# Mutating a nanobody against an Emticicia LytTR-type domain

A lysine on a strand of the target, an HTH LytTR-type domain-containing protein from Emticicia, meets all three binding loops of the starting nanobody. All structures and binding changes described here are computed predictions, not laboratory measurements.

Target sequence: MKNLDHTSNCIVTKSDKLKKSQIKLHCSNKFVNVPVDKIVRLEGDCNYTVVHTQNKKYISARTLKHYEGILDDSYFIRVHKSHLVNILYAKGLDIQASSSAIAFDGGKNIEISRRKVKAVIEKFDFYKKS

Starting nanobody: QVQLQESGGGLVQPGSSLRLSCAASGFKFHYYAMHWVRQAPGKGPEWVSSISALGLRTNYATSVKGRFSISRDNPSKTLYLQMNSLRPEDSAVYYCARDDFRSSDPSDVPREYRGQGTQVTVSS

Structure prediction before any mutation:
Amino acid sequence: MKNLDHTSNCIVTKSDKLKKSQIKLHCSNKFVNVPVDKIVRLEGDCNYTVVHTQNKKYISARTLKHYEGILDDSYFIRVHKSHLVNILYAKGLDIQASSSAIAFDGGKNIEISRRKVKAVIEKFDFYKKS
Amino acid sequence: QVQLQESGGGLVQPGSSLRLSCAASGFKFHYYAMHWVRQAPGKGPEWVSSISALGLRTNYATSVKGRFSISRDNPSKTLYLQMNSLRPEDSAVYYCARDDFRSSDPSDVPREYRGQGTQVTVSS
């Protein structure tokens, strides 16, 4: 069966600028546009995502996986099943044998799952050379 | 063991510029935020500026914002503080300090994570 869905003109909802300027959050019964460069980290909580920005938090009715799929992976890295972080806001990297964390301002340390530690280190080492 | 050595201080006139350097060794420099802290005679330590591990975020005390610029070169393990438009109240011993992953005041970092300091004196 030929699928007519392939012939429908799916409009790209956002230009390439979405990756660099703003992202739509699905908050309760409304949408909120947030500058991507203000997003510090995203935290999954069951079927919600808490989006932490410089100024305030937003609670979105979408999963962390949803936002991971649309945010630029040059800066946003999944460090834990419940945490997607913006490396631009990272204060530092606390690597320990028993557990590791990525540190943020205000004393907030976000656990890095064991499977993700190597990828996080590689990201930090990449930016060391820059 | 953390080793930090500051340099670049001196005696200058008001309005002058100085560039401080801090050479770091004994730890993975690019994993840590770094701080400049200063201490004038008879005063407690005062946080001046901070820079994130990858150099992508900086913060400044209100008293120095717009005049001072913090930077780092991770390949050479060196931290810098460019101080412009110096004033007499900027006179102090300046220390670089490695972050200790606590939520506490950077000016309260343990002595093991601070250098010996470099004297900056601004006077006519």

Residues are numbered sequentially along each chain, without an antibody numbering scheme. The lysine is target Lys91. Its backbone hydrogen-bonds to binder Ala33 in CDR1 and Ala53 in CDR2, while its side chain forms a salt bridge with binder Asp99 in CDR3. Nearby, binder Tyr31 and Phe101 lie along the same strand, and binder His30, Leu54 and Leu56 rest against the target's helices. Each mutant is made from the best design so far and compared with it.

1. S104D, in CDR3, is predicted to diminish binding sharply. Binder Ser104 has no stable contact with the target, yet with a negatively charged aspartate there, the nanobody cannot be placed reliably. The contacts do not explain the loss.

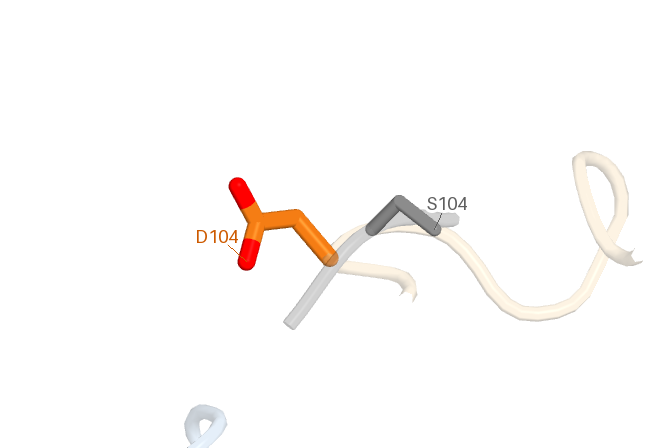
S104D is shown with no target residue near enough to draw; in the close-ups, old side chains are gray, new ones orange and target residues blue. Here and below, any dashes link polar atoms that lie close in one sampled model; the text counts only contacts that most of the models share.

2. With S52T+L56F+S103T, predicted binding is greatly diminished. In the starting CDR2, Ser52 grazes target Ala90 and Lys91, and binder Leu56 rests on target Leu88; Ser103 in CDR3 makes no lasting contact. All three side chains grow, but the mutant has no dependable binding geometry, and the loss cannot be assigned to any one of them.

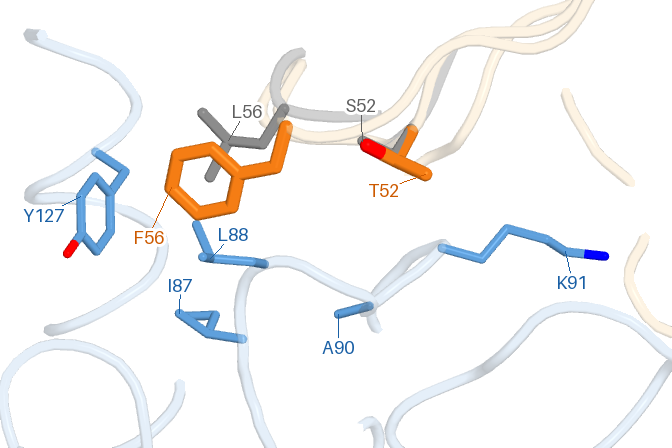
L56F and S52T are shown with target Ile87, Leu88, Ala90, Lys91 and Tyr127.

3. L56F+S104D+P110L is predicted to boost binding and becomes the best design so far. Binder Phe56 keeps the contact with target Leu88 and also reaches Tyr127, plausibly because a broad aromatic ring spans more nonpolar surface than leucine. In CDR3, Asp104 now touches target Gly106, binder Phe101 gains contact with target Lys91, and binder position 110 stays uninvolved. No mutation can take sole credit, but S104D, harmful alone, is evidently tolerated in this company.

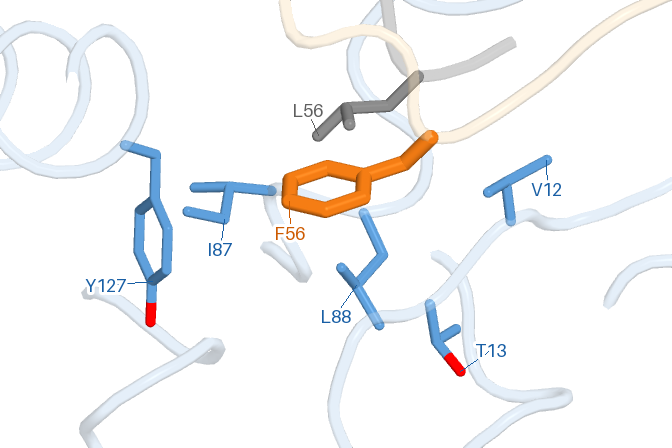
L56F is shown with target Val12, Thr13, Ile87, Leu88 and Tyr127.

4. Y31N, in CDR1, strongly diminishes predicted binding. Binder Tyr31 lies against target Leu93 and Ile95 and shares a backbone hydrogen bond with Leu93. The small, polar asparagine instead meets target Ile121 as the nanobody repositions. The ring probably helps hold the two backbones together by covering the strand's hydrophobic side chains.

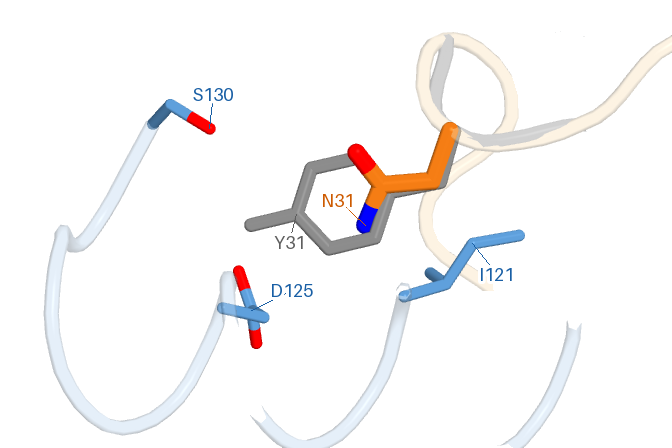
Y31N is shown with target Ile121, Asp125 and Ser130.

5. S52A+A53R+F101R is expected to diminish binding severely. Beforehand, binder Ser52 and Ala53 sit by target Lys91, while binder Phe101 covers target Lys91, Gly92, Asp94 and Ala103 and hydrogen-bonds through its backbone to Asn109. No reliable complex emerges afterward. Two long, positive arginines may be hard to accommodate so close to a lysine.

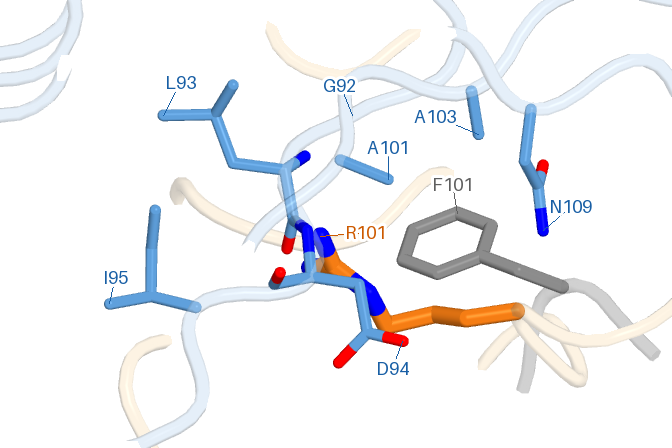
F101R is shown with target Gly92, Leu93, Asp94, Ala103 and Asn109.

6. For F101G, in CDR3, the prediction is greatly diminished binding. Glycine removes the ring that covers target Lys91, Gly92, Asp94 and Ala103. The nanobody sits differently, with its Gly101 only skimming target Ile95, Gln96, Ala97, Ser100 and Arg114. Lost packing and a more flexible loop are both likely contributors.

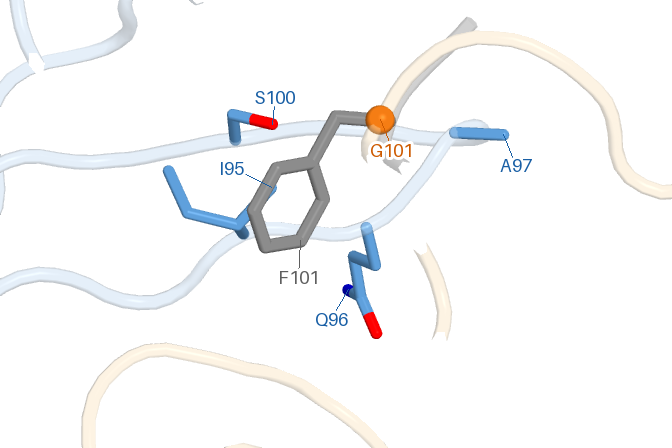
F101G is shown with target Ile95, Gln96, Ala97 and Ser100.

7. A53T+F56M+T58L, all in CDR2, is predicted to diminish binding steeply. Binder Ala53 normally pairs with the backbone of target Lys91, binder Phe56 spans target Leu88 and Tyr127, and binder Thr58 brushes target Asn9 and Cys10. The mutant's placement is uncertain. Branched threonine might crowd the backbone pairing, or flexible methionine might substitute poorly for a flat ring.

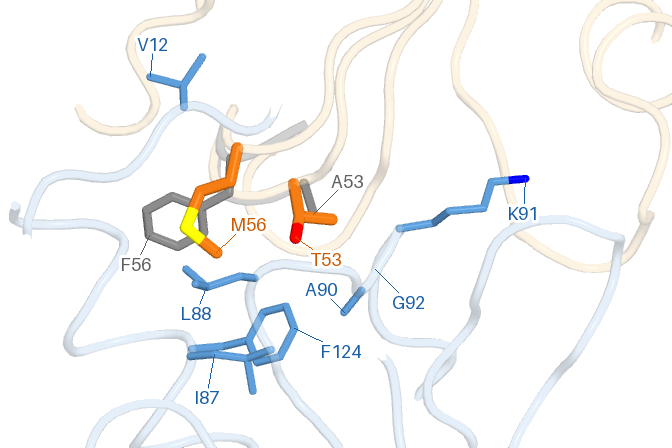
F56M and A53T are shown with target Ile87, Leu88, Ala90, Lys91 and Phe124.

8. A33V+D99L+S103L diminishes modelled binding by a wide margin. Target Lys91 loses its backbone bond to binder Ala33, its salt bridge to Asp99 and a faint contact with Ser103. In a rearranged complex, binder Val33 pairs with the backbone of target Ile95, binder Leu99 pairs with that of target Ala97, and binder Leu103 grazes target Arg114. Leucine cannot balance a lysine's charge, and the new bonds apparently do not compensate.

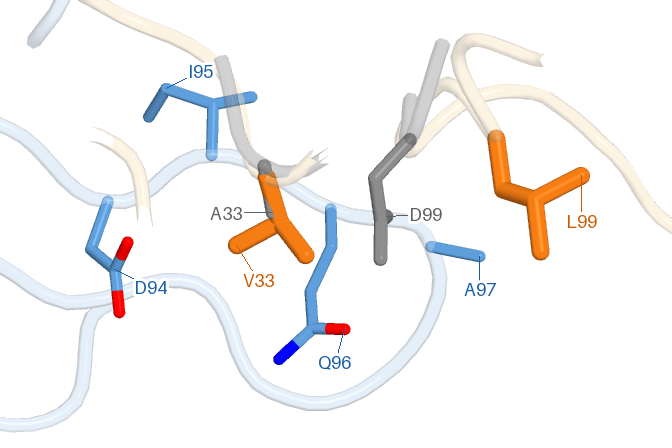
A33V and D99L are shown with target Asp94, Ile95, Gln96 and Ala97.

9. V109L, in CDR3, boosts predicted binding and is carried forward. Neither valine nor leucine here contacts the target consistently. Elsewhere, binder Asp104 gains a salt bridge to target Lys91, while binder Phe101 loses contact with that lysine. The effect seems indirect, perhaps a shift in the loop that brings opposite charges together.

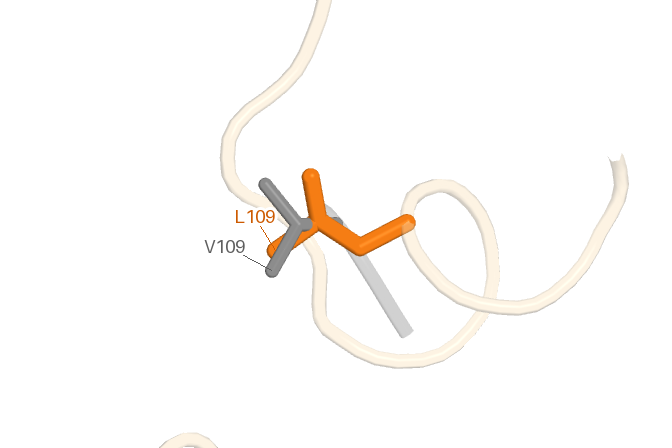
V109L is shown with no target residue near enough to draw.

10. H30Y+Y31R+F56L is predicted to diminish binding greatly. In CDR1, Tyr30 preserves histidine's hydrogen bond to target Asp125 and contact with Lys128, but leaves Phe124. Binder Arg31 retains the backbone bond to target Leu93 without tyrosine's packing against Leu93, Ile95 and Ile121. Binder Leu56 holds target Leu88 but no longer reaches Tyr127. Since these hydrogen bonds survive, lost nonpolar contact is the likely cost.

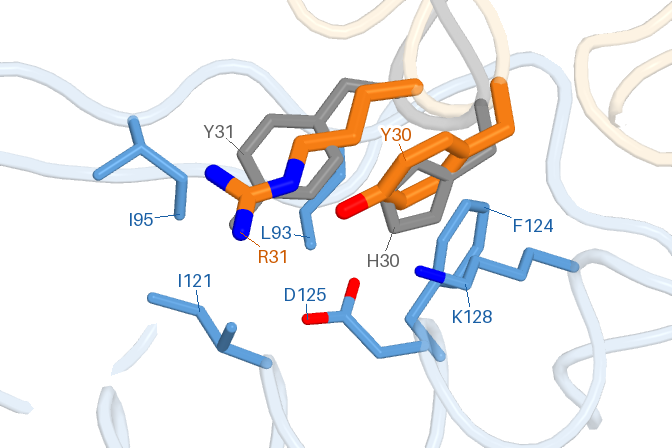
Y31R and H30Y are shown with target Leu93, Ile95, Ile121, Phe124, Asp125 and Lys128.

11. With Y31M+S52Q+F56M, computed binding is sharply diminished. Methionines replace the binder rings that cover target Leu93, Ile95 and Ile121 on one side and Leu88 and Tyr127 on the other, while a longer glutamine goes in beside target Ala90 and Lys91. No convincing arrangement results. Hydrophobicity without aromatic shape may be insufficient, or the glutamine may not fit.

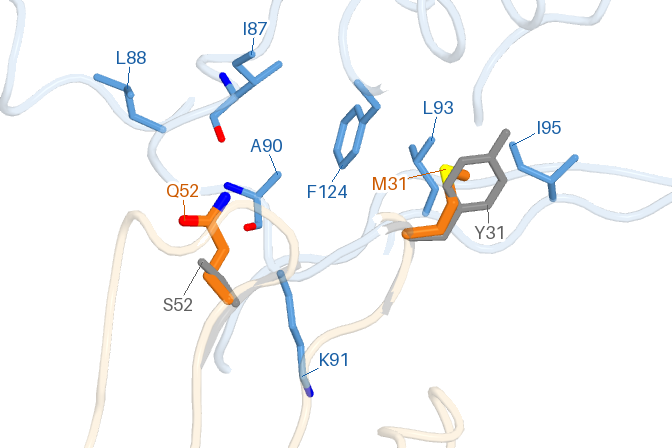
Y31M and S52Q are shown with target Ala90, Lys91, Leu93 and Ile95.

12. D100T, in CDR3, is expected to diminish binding. Neither residue has a persistent target contact, but the salt bridge between binder Arg57 and target Asp105 disappears. Removing a charge may alter how the loops settle, though the contacts do not show how.

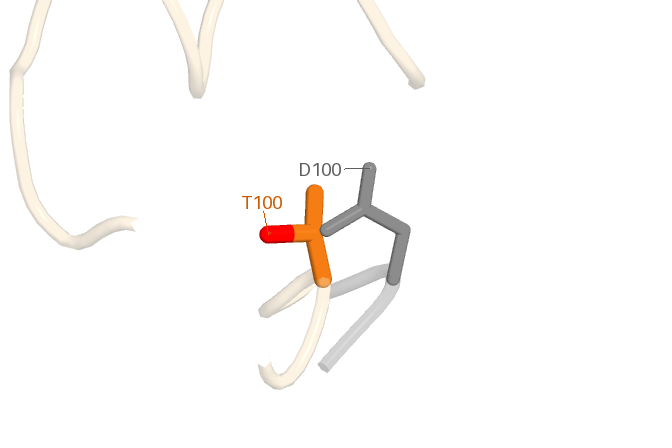
D100T is shown with no target residue near enough to draw.

13. F101G+R102K+D108E, all in CDR3, diminishes predicted binding. Binder Phe101 gives up its seat on target Gly92, Leu93, Asp94 and Ala103, and the nanobody moves. Its Gly101 skims the region around target Gln96, its Lys102 grazes target Ala97, and its position 108 stays out of contact. The resemblance to F101G alone suggests that the missing ring contributes.

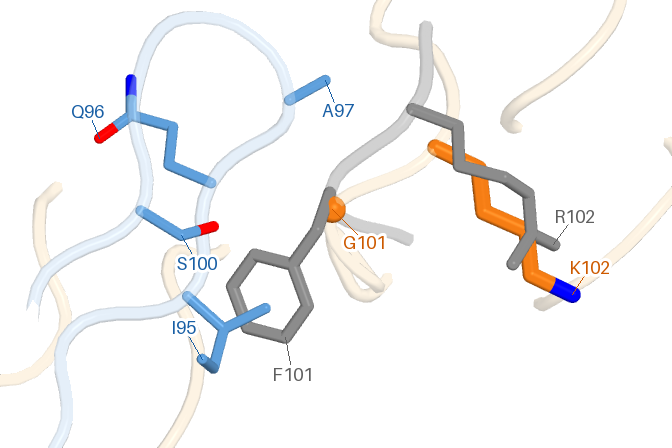
F101G and R102K are shown with target Ile95, Gln96, Ala97 and Ser100.

14. With K28T+S52T+R111A, predicted binding is boosted, making this the best design so far. Threonine's extra methyl group appears to turn the light touch of binder Ser52 into packing against target Ala90 and Lys91, and binder Phe101 regains that lysine. The other mutations remove positive charges from CDR1 and CDR3 at positions without stable target contacts. Their share is unknown, and S52T also appears in mutant 2, so its value may depend on context.

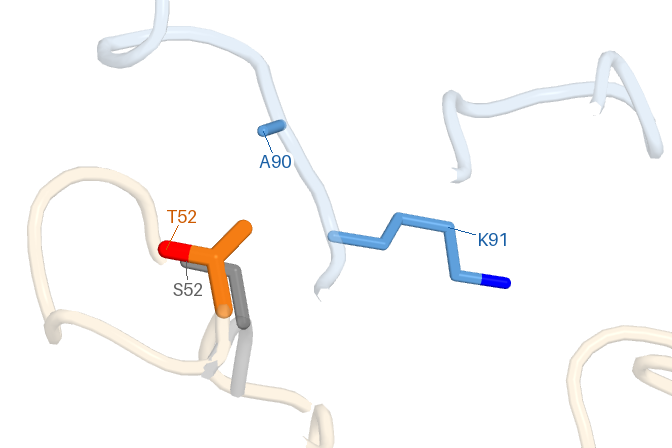
S52T is shown with target Ala90 and Lys91.

15. T52S+F101G+R102K is predicted to diminish binding heavily. Binder positions 52 and 101 both lose their packing around target Lys91. The complex rearranges, leaving the three new residues only glancing contacts, including target Gln96, Ala97 and Arg114. As in mutants 6 and 13, glycine at binder position 101 accompanies a displaced nanobody.

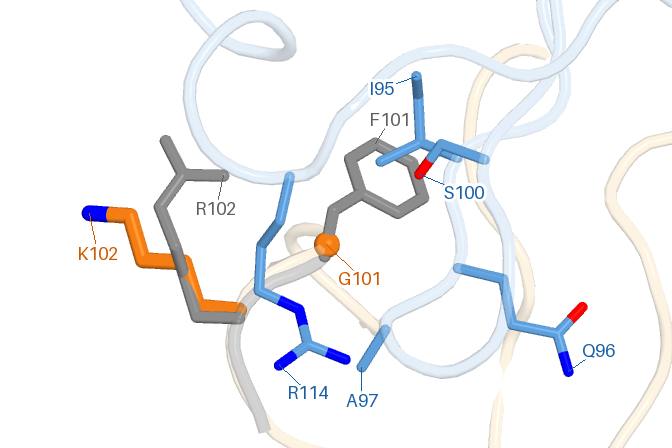
F101G and R102K are shown with target Ile95, Gln96, Ala97, Ser100 and Arg114.

16. F101W greatly diminishes modelled binding. Binder Phe101 fits against target Lys91 through Asp94 and Ala103, whereas the tryptophan mutant has no trustworthy placement. Taken with the glycine result, this suggests that the patch selects for size and shape: it favors a ring, but a double ring may be too bulky.

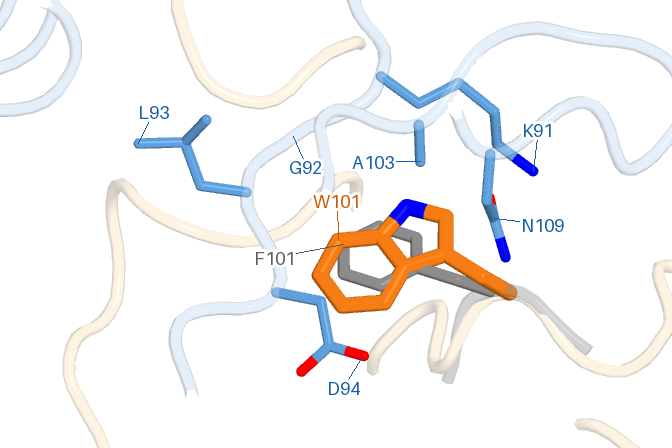
F101W is shown with target Lys91, Gly92, Leu93, Asp94, Ala103 and Asn109.

17. For Y32R+L54V+R102P, one mutation in each loop, the prediction is severely diminished binding. Binder Tyr32 lightly touches target Lys91 and Leu93, binder Leu54 rests on target Phe124 and Tyr127, and binder Arg102 has no regular partner. The mutant's position is unresolved, so added charge near the lysine, valine's shorter reach and proline's rigid backbone all remain possible causes.

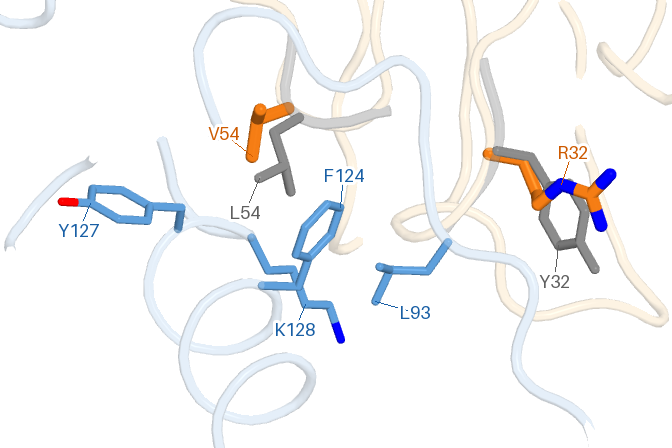
L54V and Y32R are shown with target Leu93, Phe124, Tyr127 and Lys128.

18. L54N, in CDR2, is predicted to diminish binding sharply. Binder Leu54 nestles against the rings of target Phe124 and Tyr127, and with asparagine no credible complex is found. The two side chains are broadly similar in shape, so the likely problem is burying a polar amide against a nonpolar surface.

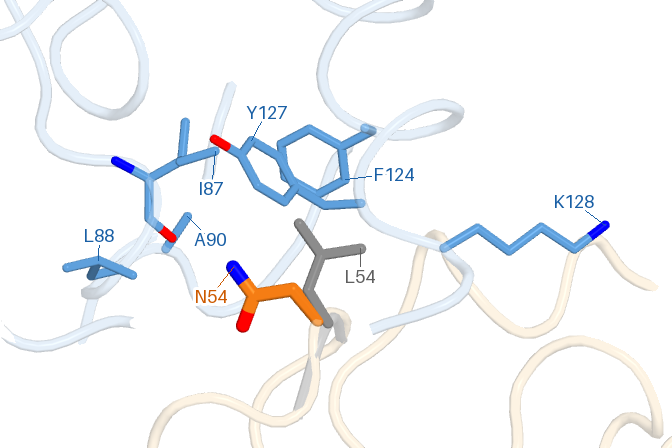
L54N is shown with target Ile87, Leu88, Phe124, Tyr127 and Lys128.

The best design overall is mutant 14, which carries K28T+S52T+L56F+S104D+V109L+P110L+R111A. Together, these mutations are predicted to boost binding greatly over the start, and the interface is modelled with confidence.

Final nanobody: QVQLQESGGGLVQPGSSLRLSCAASGFTFHYYAMHWVRQAPGKGPEWVSSITALGFRTNYATSVKGRFSISRDNPSKTLYLQMNSLRPEDSAVYYCARDDFRSDDPSDLLAEYRGQGTQVTVSS

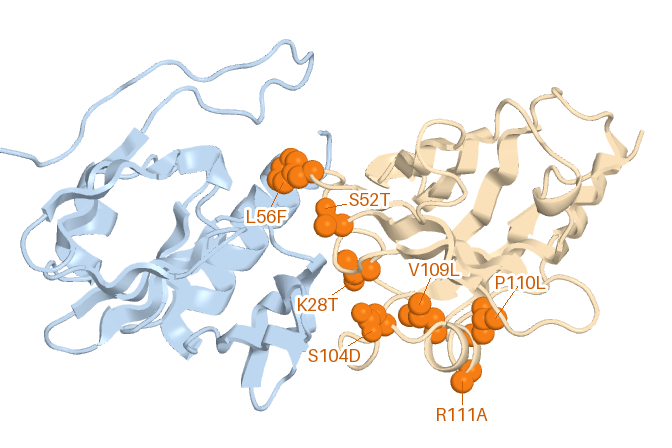
The final complex is shown with the target in pale blue, the binder in pale orange and the side chains that differ from the start as orange spheres.

The predictions favor a binder that surrounds target Lys91. On the binder, that means small alanines at 33 and 53 pairing with the lysine's backbone, an acidic Asp99 meeting its charge, and a compact Thr52 alongside. Aromatic binder residues cover the rest of the strand: Tyr31 over target Leu93 and Ile95, and binder Phe101 over target Lys91 through Asp94. The helices favor nonpolar partners, with binder Leu54 on target Phe124 and Tyr127, and binder Phe56 bridging target Leu88 and Tyr127. Polar links from binder His30 to target Asp125 and from binder Arg57 to target Asp105 complete the site.

The predictions disfavor asparagine at binder positions 31 and 54, and glycine or tryptophan at 101. With less certainty, because those mutations come in groups, they also disfavor enlarging the two alanines, losing Asp99 or adding arginines near the target lysine. Binder CDR3 positions without direct contact, such as 100 and 109, can move predicted binding either way, so each is best judged in the design that will carry it.